The target is the small subunit of exodeoxyribonuclease VII from Bacteroidota.

Target sequence: MPRLKEIGIFMDAQQVEALSYSQALQALDDIVAQLEEGKVDFDSIKPLVQEADLLLRHCQALLTGTQHDVDTIAAQWKVLLEGEPEQAD

Starting binder: SIKKKANMILLIMYKKLLKLKRRLRKKAEEFIEIVEKMPDSEELDDLLSSLESLLRLVKAEEEETEAQIEEAKEKI

The two are predicted to dock like this:
Amino acid sequence: MPRLKEIGIFMDAQQVEALSYSQALQALDDIVAQLEEGKVDFDSIKPLVQEADLLLRHCQALLTGTQHDVDTIAAQWKVLLEGEPEQAD
Amino acid sequence: SIKKKANMILLIMYKKLLKLKRRLRKKAEEFIEIVEKMPDSEELDDLLSSLESLLRLVKAEEEETEAQIEEAKEKI
């Protein structure tokens, strides 16, 4: 089955930013698997590398944002239950 | 607790991404080695620049993610 990369279709930054973590992780896994197979056309390596760069940055940003949101929600719940604004862990 | 469960989920997500980063780092290093042995051209210089940029990014993110994993383990 032909992959979109094999026919020259790659995501730009706007398309990557629309992906969920699971979608971005899967797209990144697909790129890495293609590179590991060794059947990637040489001319496709640069655009695959550039797309991988975008996906890495996006995945990291989503995790950092999720970690921050988790910490914020936990702190808000602690205040509601205890009545004190305390440790944000 | 909810905080501990959330940190366990984040730990799983960090570990999955870390494994992909390590695989990508290995491939980037292999491609850089190949490209460096080829005759110079503008196209190959562009590819090498992209590979080196990716390698720097993935190395920095590996270190960051490893630290985040250790921190998450302490919250569980």
């Amino acid at each position: 089955m032909p992959r979109l990369k094999e026919i020259g279709i790659f995501m730009d930054a706007q398309q990557v930013e629309a992906l969920s973590y699971s979608q971005a992780l899967q797209a990144l896994d697909d790129i890495v698997a293609q590179l590991e197979e060794g059947k990637v056309d040489f001319d496709s390596i640069k655009p695959l590398v550039q797309e991988a760069d975008l996906l890495l940055r996006h995945c990291q940003a989503l995790l950092t944002g999720t970690q921050h949101d988790v910490d914020t929600i936990a702190a808000q719940w602690k205040v509601l239950l205890e009545g004190e604004p305390e440790q944000a862990d | 607790s909810i905080k501990k469960k959330a940190n366990m989920i984040l730990l799983i997500m960090y570990k999955k991404l870390l494994k992909l980063k390590r695989r990508l780092r290995k491939k980037a290093e292999e491609f850089i080695e190949i490209v460096e042995k080829m005759p110079d051209s503008e196209e190959l210089d562009d590819l090498l620049s992209s590979l080196e940029s990716l390698l720097r990014l993935v190395k920095a993110e590996e270190e960051e993610t490893e630290a985040q994993i250790e921190e998450a383990k302490e919250k569980i």

All structures here are computed, and every verdict on binding comes from a prediction of the interface rather than a measurement.

## Step 1: Lys21

Swapping lysine 21 to glutamate, in the binder's first helix, leaves predicted binding about the same. The lysine packs against the target's Leu56 and hydrogen-bonds to its Gln60. Glutamate keeps the packing and gives up the bond, so neither that bond nor the positive charge seems essential. The starting design remains the running best.

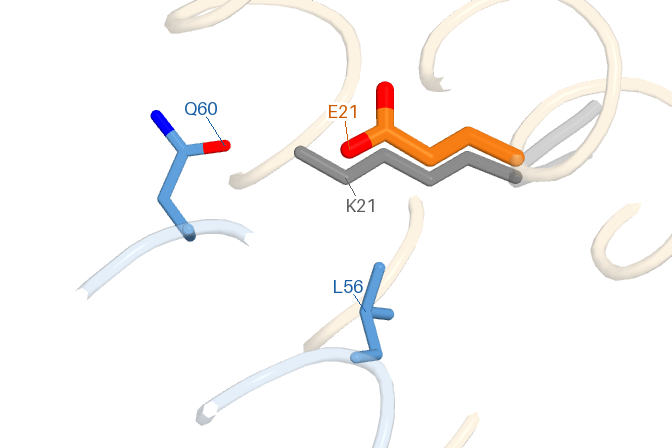
Lysine 21 to glutamate beside the target's Leu56 and Gln60, with the old side chain in gray, the new one in orange and target residues in blue. Here and below, any dashes link polar atoms that lie close in one sampled model; a bond that most other predictions lack is treated as absent in the text.

## Step 2: Leu47

Changing leucine 47 to alanine, in the second helix, is predicted to impair binding. Leucine lies against the target's Phe42, Ile45 and Lys46, whereas alanine reaches only Ile45. The binder's Ser50 and Leu51 pick up contacts nearby, but these apparently cannot make up for leaving a hydrophobic patch less well covered. The leucine stays.

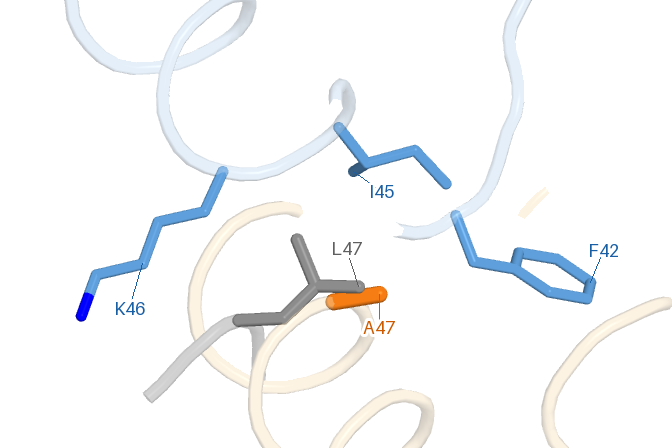
Leucine 47 to alanine, with the target's Phe42, Ile45 and Lys46.

## Step 3: Met13

With methionine 13 changed to glutamine, in the first helix, the design scores above the running best. Both side chains pack against the target's Tyr21 and Leu63, and a backbone hydrogen bond to Tyr21 drops out with the swap, so the contacts do not explain the gain. Glutamine offers similar reach with a polar tip, which might suit a partly exposed site. Gln13 is carried forward in the new running best.

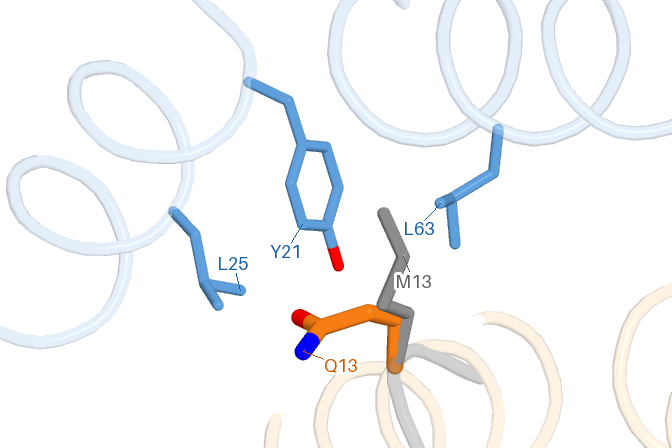
Methionine 13 to glutamine, with the target's Tyr21, Leu25 and Leu63.

## Step 4: Glu64

The swap of glutamate 64 to glutamine, in the second helix, makes no appreciable difference in silico. Either residue rests against the target's Gln60, and elsewhere the binder's Leu24 gains contact with target Leu56. Since the side chain keeps its shape and loses only its charge, that charge probably matters little here. The swap is not kept.

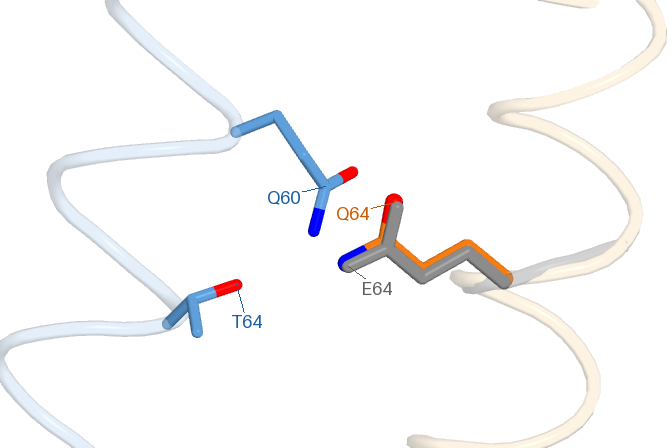
Glutamate 64 to glutamine, with the target's Gln60 and Thr64.

## Step 5: Leu10

Shortening leucine 10 to valine, in the first helix, is expected to reduce affinity. Leucine spans the target's Thr66, Gln67 and Val70, while valine retains only Gln67. The binder's Tyr14 and Gln68 also lose hydrogen bonds to target Gln67 and Thr64, respectively, although its Ile2 gains contact with target Trp77. Valine is probably too short to fill this site, and its branching next to the backbone suits a helix less well. Leu10 stays.

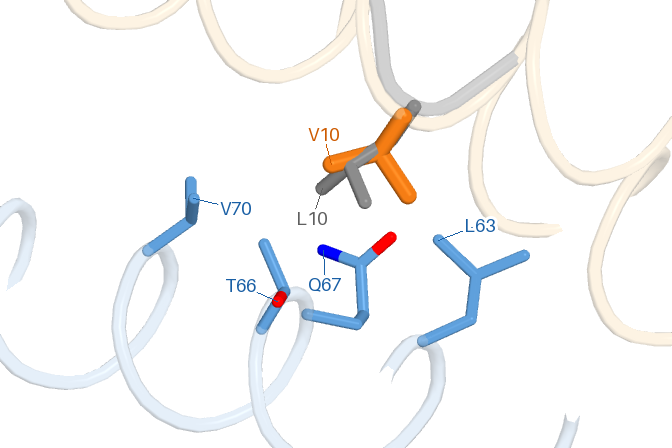
Leucine 10 to valine, with the target's Leu63, Thr66, Gln67 and Val70.

## Step 6: Leu24

Changing leucine 24 to methionine, in the first helix, gives a design that underperforms in silico. In the running best, leucine touches the target's Val32 and Ala52, and methionine extends this to Leu28 and Leu56. However, the binder's second helix loses packing, Val58 against target Leu56, and Glu61 and Glu64 against target Gln60, even as binder Leu17 gains both partners. The longer side chain may be rearranging a site that leucine already fits. The swap is dropped.

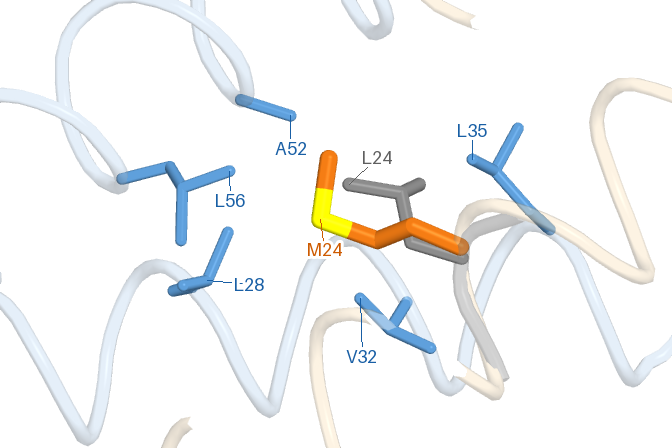
Leucine 24 to methionine, with the target's Leu28, Val32, Leu35, Ala52 and Leu56.

## Step 7: Ser50

Replacing serine 50 with aspartate, in the second helix, has little effect on predicted binding. Serine only grazes the target, while aspartate forms a salt bridge with its Lys46 and a hydrogen bond with its Gln50. Meanwhile, the binder's Asp46 stops packing against that same lysine. Polar contacts at an exposed edge compete with water, which may be why they bring no net gain. The running best keeps serine.

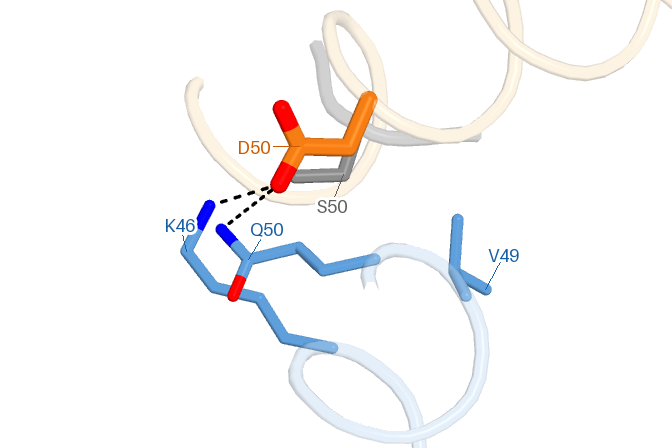
Serine 50 to aspartate, with the target's Lys46, Val49 and Gln50.

## Step 8: Ala6

Enlarging alanine 6 to methionine, early in the first helix, leaves the design scoring level with the running best. Alanine already touches the target's Val70, and methionine finds no further partner. There seems to be room for the larger side chain but little extra surface for it to bury, and Ala6 stays.

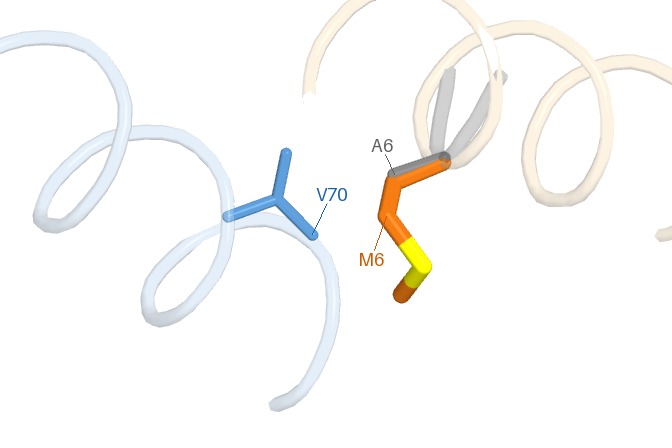
Alanine 6 to methionine, with the target's Val70.

## Step 9: Leu47

The swap of leucine 47 to phenylalanine scores below the running best. The ring meets the same target residues as leucine: Phe42, Ile45 and Lys46. Along the second helix, though, the binder's Asp46 loses its packing on target Lys46, and its Val58 and Glu61 lose theirs on target Leu56. The rigid ring may alter how this helix sits. Taken with the alanine result, this suggests a site suited to leucine's size and shape, and leucine is retained.

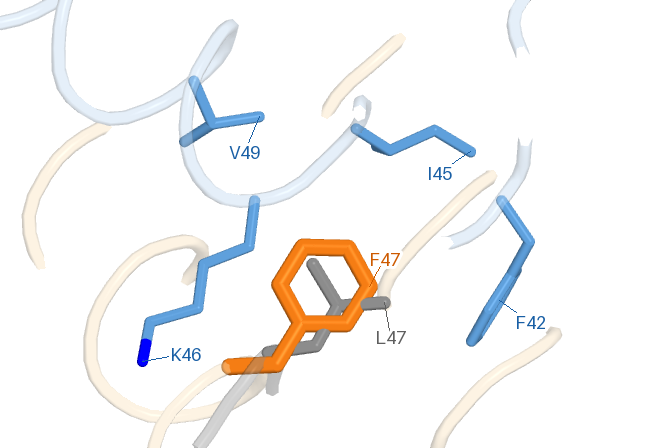
Leucine 47 to phenylalanine, with the target's Phe42, Ile45, Lys46 and Val49.

## Step 10: Lys27

Changing lysine 27 to valine, in the first helix, is expected to leave affinity roughly unchanged. Lysine packs against the target's Leu35 and Glu36 and hydrogen-bonds to the backbone of Leu35. Valine keeps the packing without the bond, suggesting that the lysine's carbon chain contributes more than its charged tip. The swap is not carried forward.

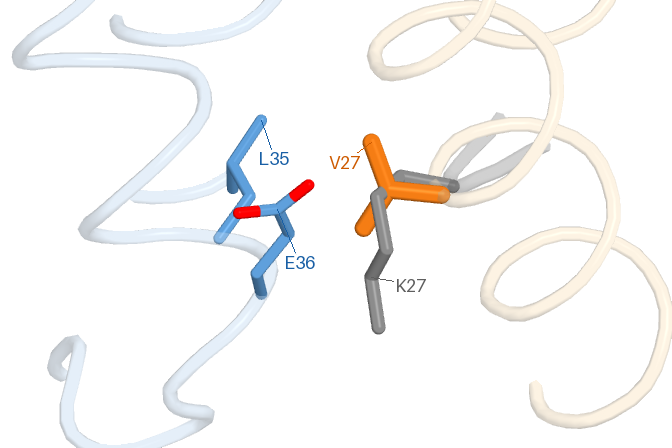
Lysine 27 to valine, with the target's Leu35 and Glu36.

## Step 11: Leu51

Leucine 51 to aspartate, in the second helix, comes out about even in silico. Leucine packs against the target's Val49, which aspartate hardly reaches. Nearby, binder Leu24 and Leu54 gain contact with target Leu56 and Ala52, respectively, while binder Phe31 loses target Leu35. Tolerance of a charge suggests that position 51 is peripheral, or that these shifts compensate. The running best is unchanged.

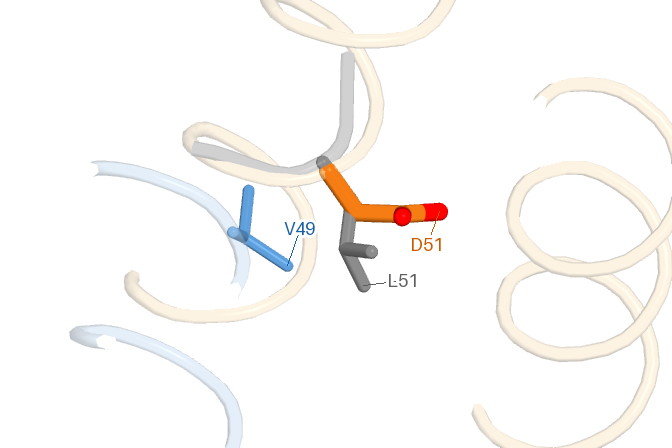
Leucine 51 to aspartate, with the target's Val49.

## Step 12: Ala72

Swapping alanine 72 to serine, near the end of the second helix, neither helps nor hurts predicted binding appreciably. Neither residue makes a consistent contact with the target. Binder Glu64 loses its packing on target Gln60, and binder Gln68 its hydrogen bond to target Thr64, so those contacts appear dispensable. Ala72 stays.

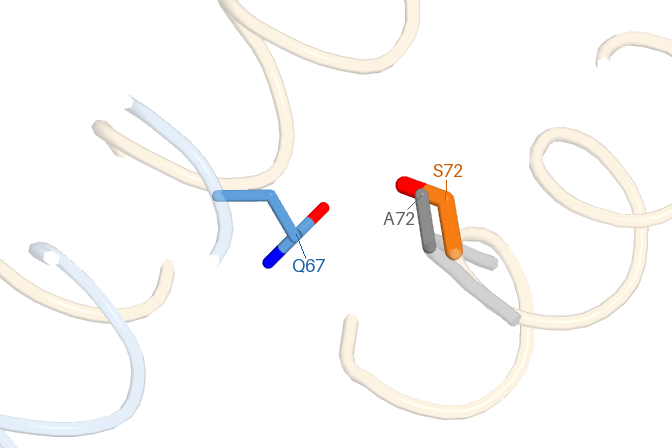
Alanine 72 to serine, with the target's Gln67.

## Step 13: Lys21

Changing lysine 21 to leucine is predicted to impair binding. Leucine keeps the packing against the target's Leu56 and loses the hydrogen bond to its Gln60, but so did glutamate, at no evident cost. Here, binder Tyr14 also loses its bond to target Gln67, and binder Val58 its contact with target Leu56. A flexible side chain with a polar end may sit more comfortably beside Gln60 than a branched hydrophobic one. The lysine remains.

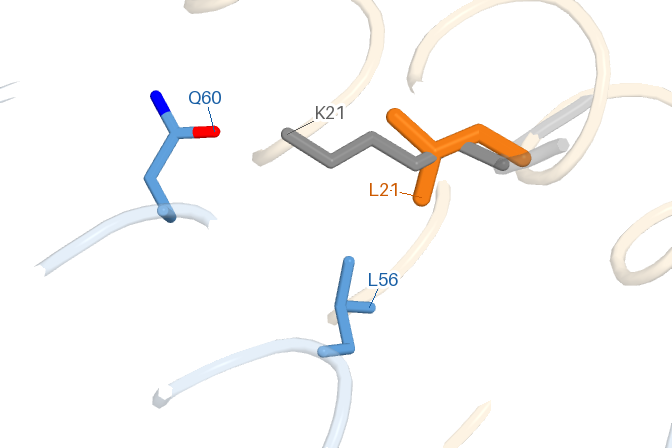
Lysine 21 to leucine, with the target's Leu56 and Gln60.

## Step 14: Leu10

With leucine 10 changed to tryptophan, the design underperforms the running best in silico. Tryptophan keeps the target's Thr66, Gln67 and Val70 and adds Leu63. One turn away, however, binder Ala6 loses contact with target Val70, and binder Asn7 its hydrogen bond to target Gln67. The bulky ring plausibly props this stretch of helix away from the target. As the smaller valine also scored lower, a medium-sized side chain seems to fit best, and Leu10 is kept.

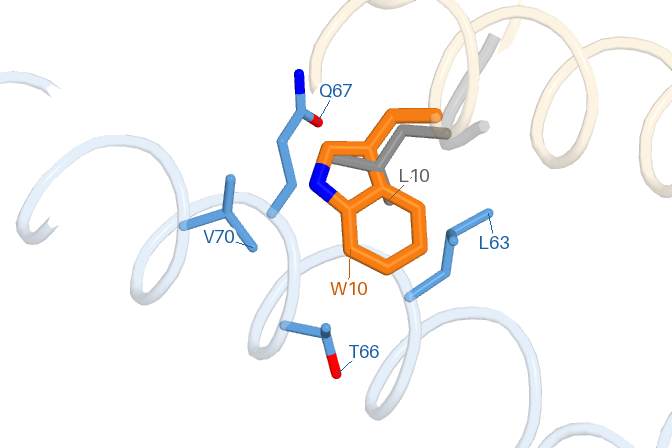
Leucine 10 to tryptophan, with the target's Leu63, Thr66, Gln67 and Val70.

## Step 15: Leu20

Swapping leucine 20 to lysine, in the middle of the first helix, is expected to reduce affinity sharply. Leucine packs against the target's Leu28, Asp29 and Val32. Lysine loses Val32, picks up Leu25 and forms a salt bridge with Asp29. That pairing probably cannot repay the lost hydrophobic fit and the cost of bringing a charge among nonpolar side chains. The swap is discarded.

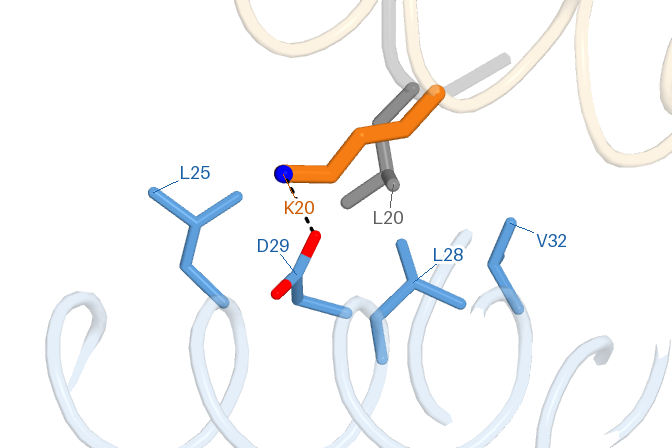
Leucine 20 to lysine, with the target's Leu25, Leu28, Asp29 and Val32.

## Step 16: Lys3

Changing lysine 3 to isoleucine, at the start of the first helix, is predicted to improve binding. Lysine touches only the target's Ala74, whereas isoleucine also packs against its Trp77. Farther along, binder Leu24 gains contact with target Leu56. The likely benefit is that a nonpolar side chain replaces a charged one on a hydrophobic patch and covers part of the tryptophan ring. Ile3 joins the running best.

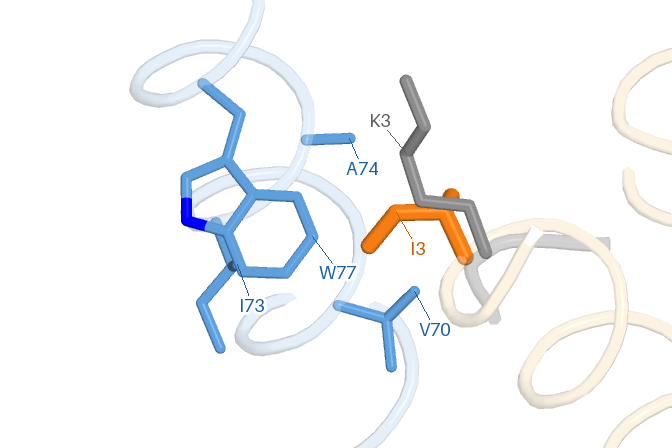
Lysine 3 to isoleucine, with the target's Val70, Ile73, Ala74 and Trp77.

## The resulting design

The best design overall carries methionine 13 to glutamine and lysine 3 to isoleucine. It scores above the starting binder, and its interface is predicted with confidence.

Final binder: SIIKKANMILLIQYKKLLKLKRRLRKKAEEFIEIVEKMPDSEELDDLLSSLESLLRLVKAEEEETEAQIEEAKEKI

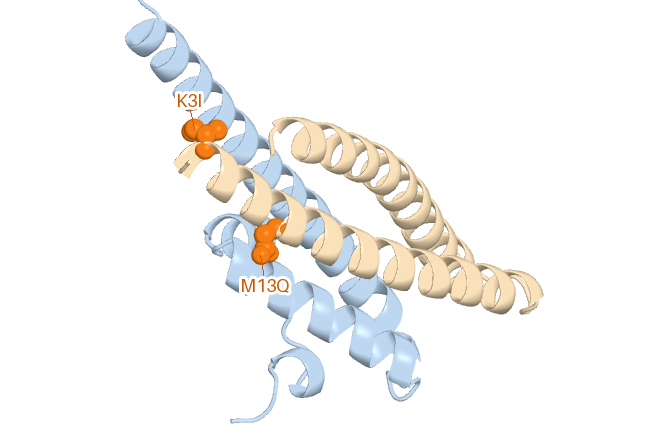
The whole final complex, with the target in pale blue, the binder in pale orange and the changed side chains, Ile3 and Gln13, as orange spheres.

## What this target wants

The predictions favor well-fitted hydrophobic side chains along the target's helices. Binder Leu20, against target Leu28 and Val32, is the most sensitive to the swaps tried. Leucine is also preferred at binder position 10, against target Thr66 and Gln67, at 24, against Val32 and Leu56, and at 47, against Phe42 and Ile45. Isoleucine at position 3 extends this packing to target Trp77.

Polar side chains have their place too. Glutamine is favored over methionine at binder position 13, beside target Tyr21 and Leu63, and position 21 accepts lysine or glutamate better than leucine. Binder positions 6, 27, 50, 51, 64 and 72 each tolerate the swap tried, without a predicted gain.

The models argue against a lysine at position 20, even with a salt bridge available, against shrinking or enlarging the leucines at 10 and 47, and against methionine at 24. Extra contacts alone are a poor guide, and a side chain that reaches more of the target can still score lower when its neighbors lose their hold.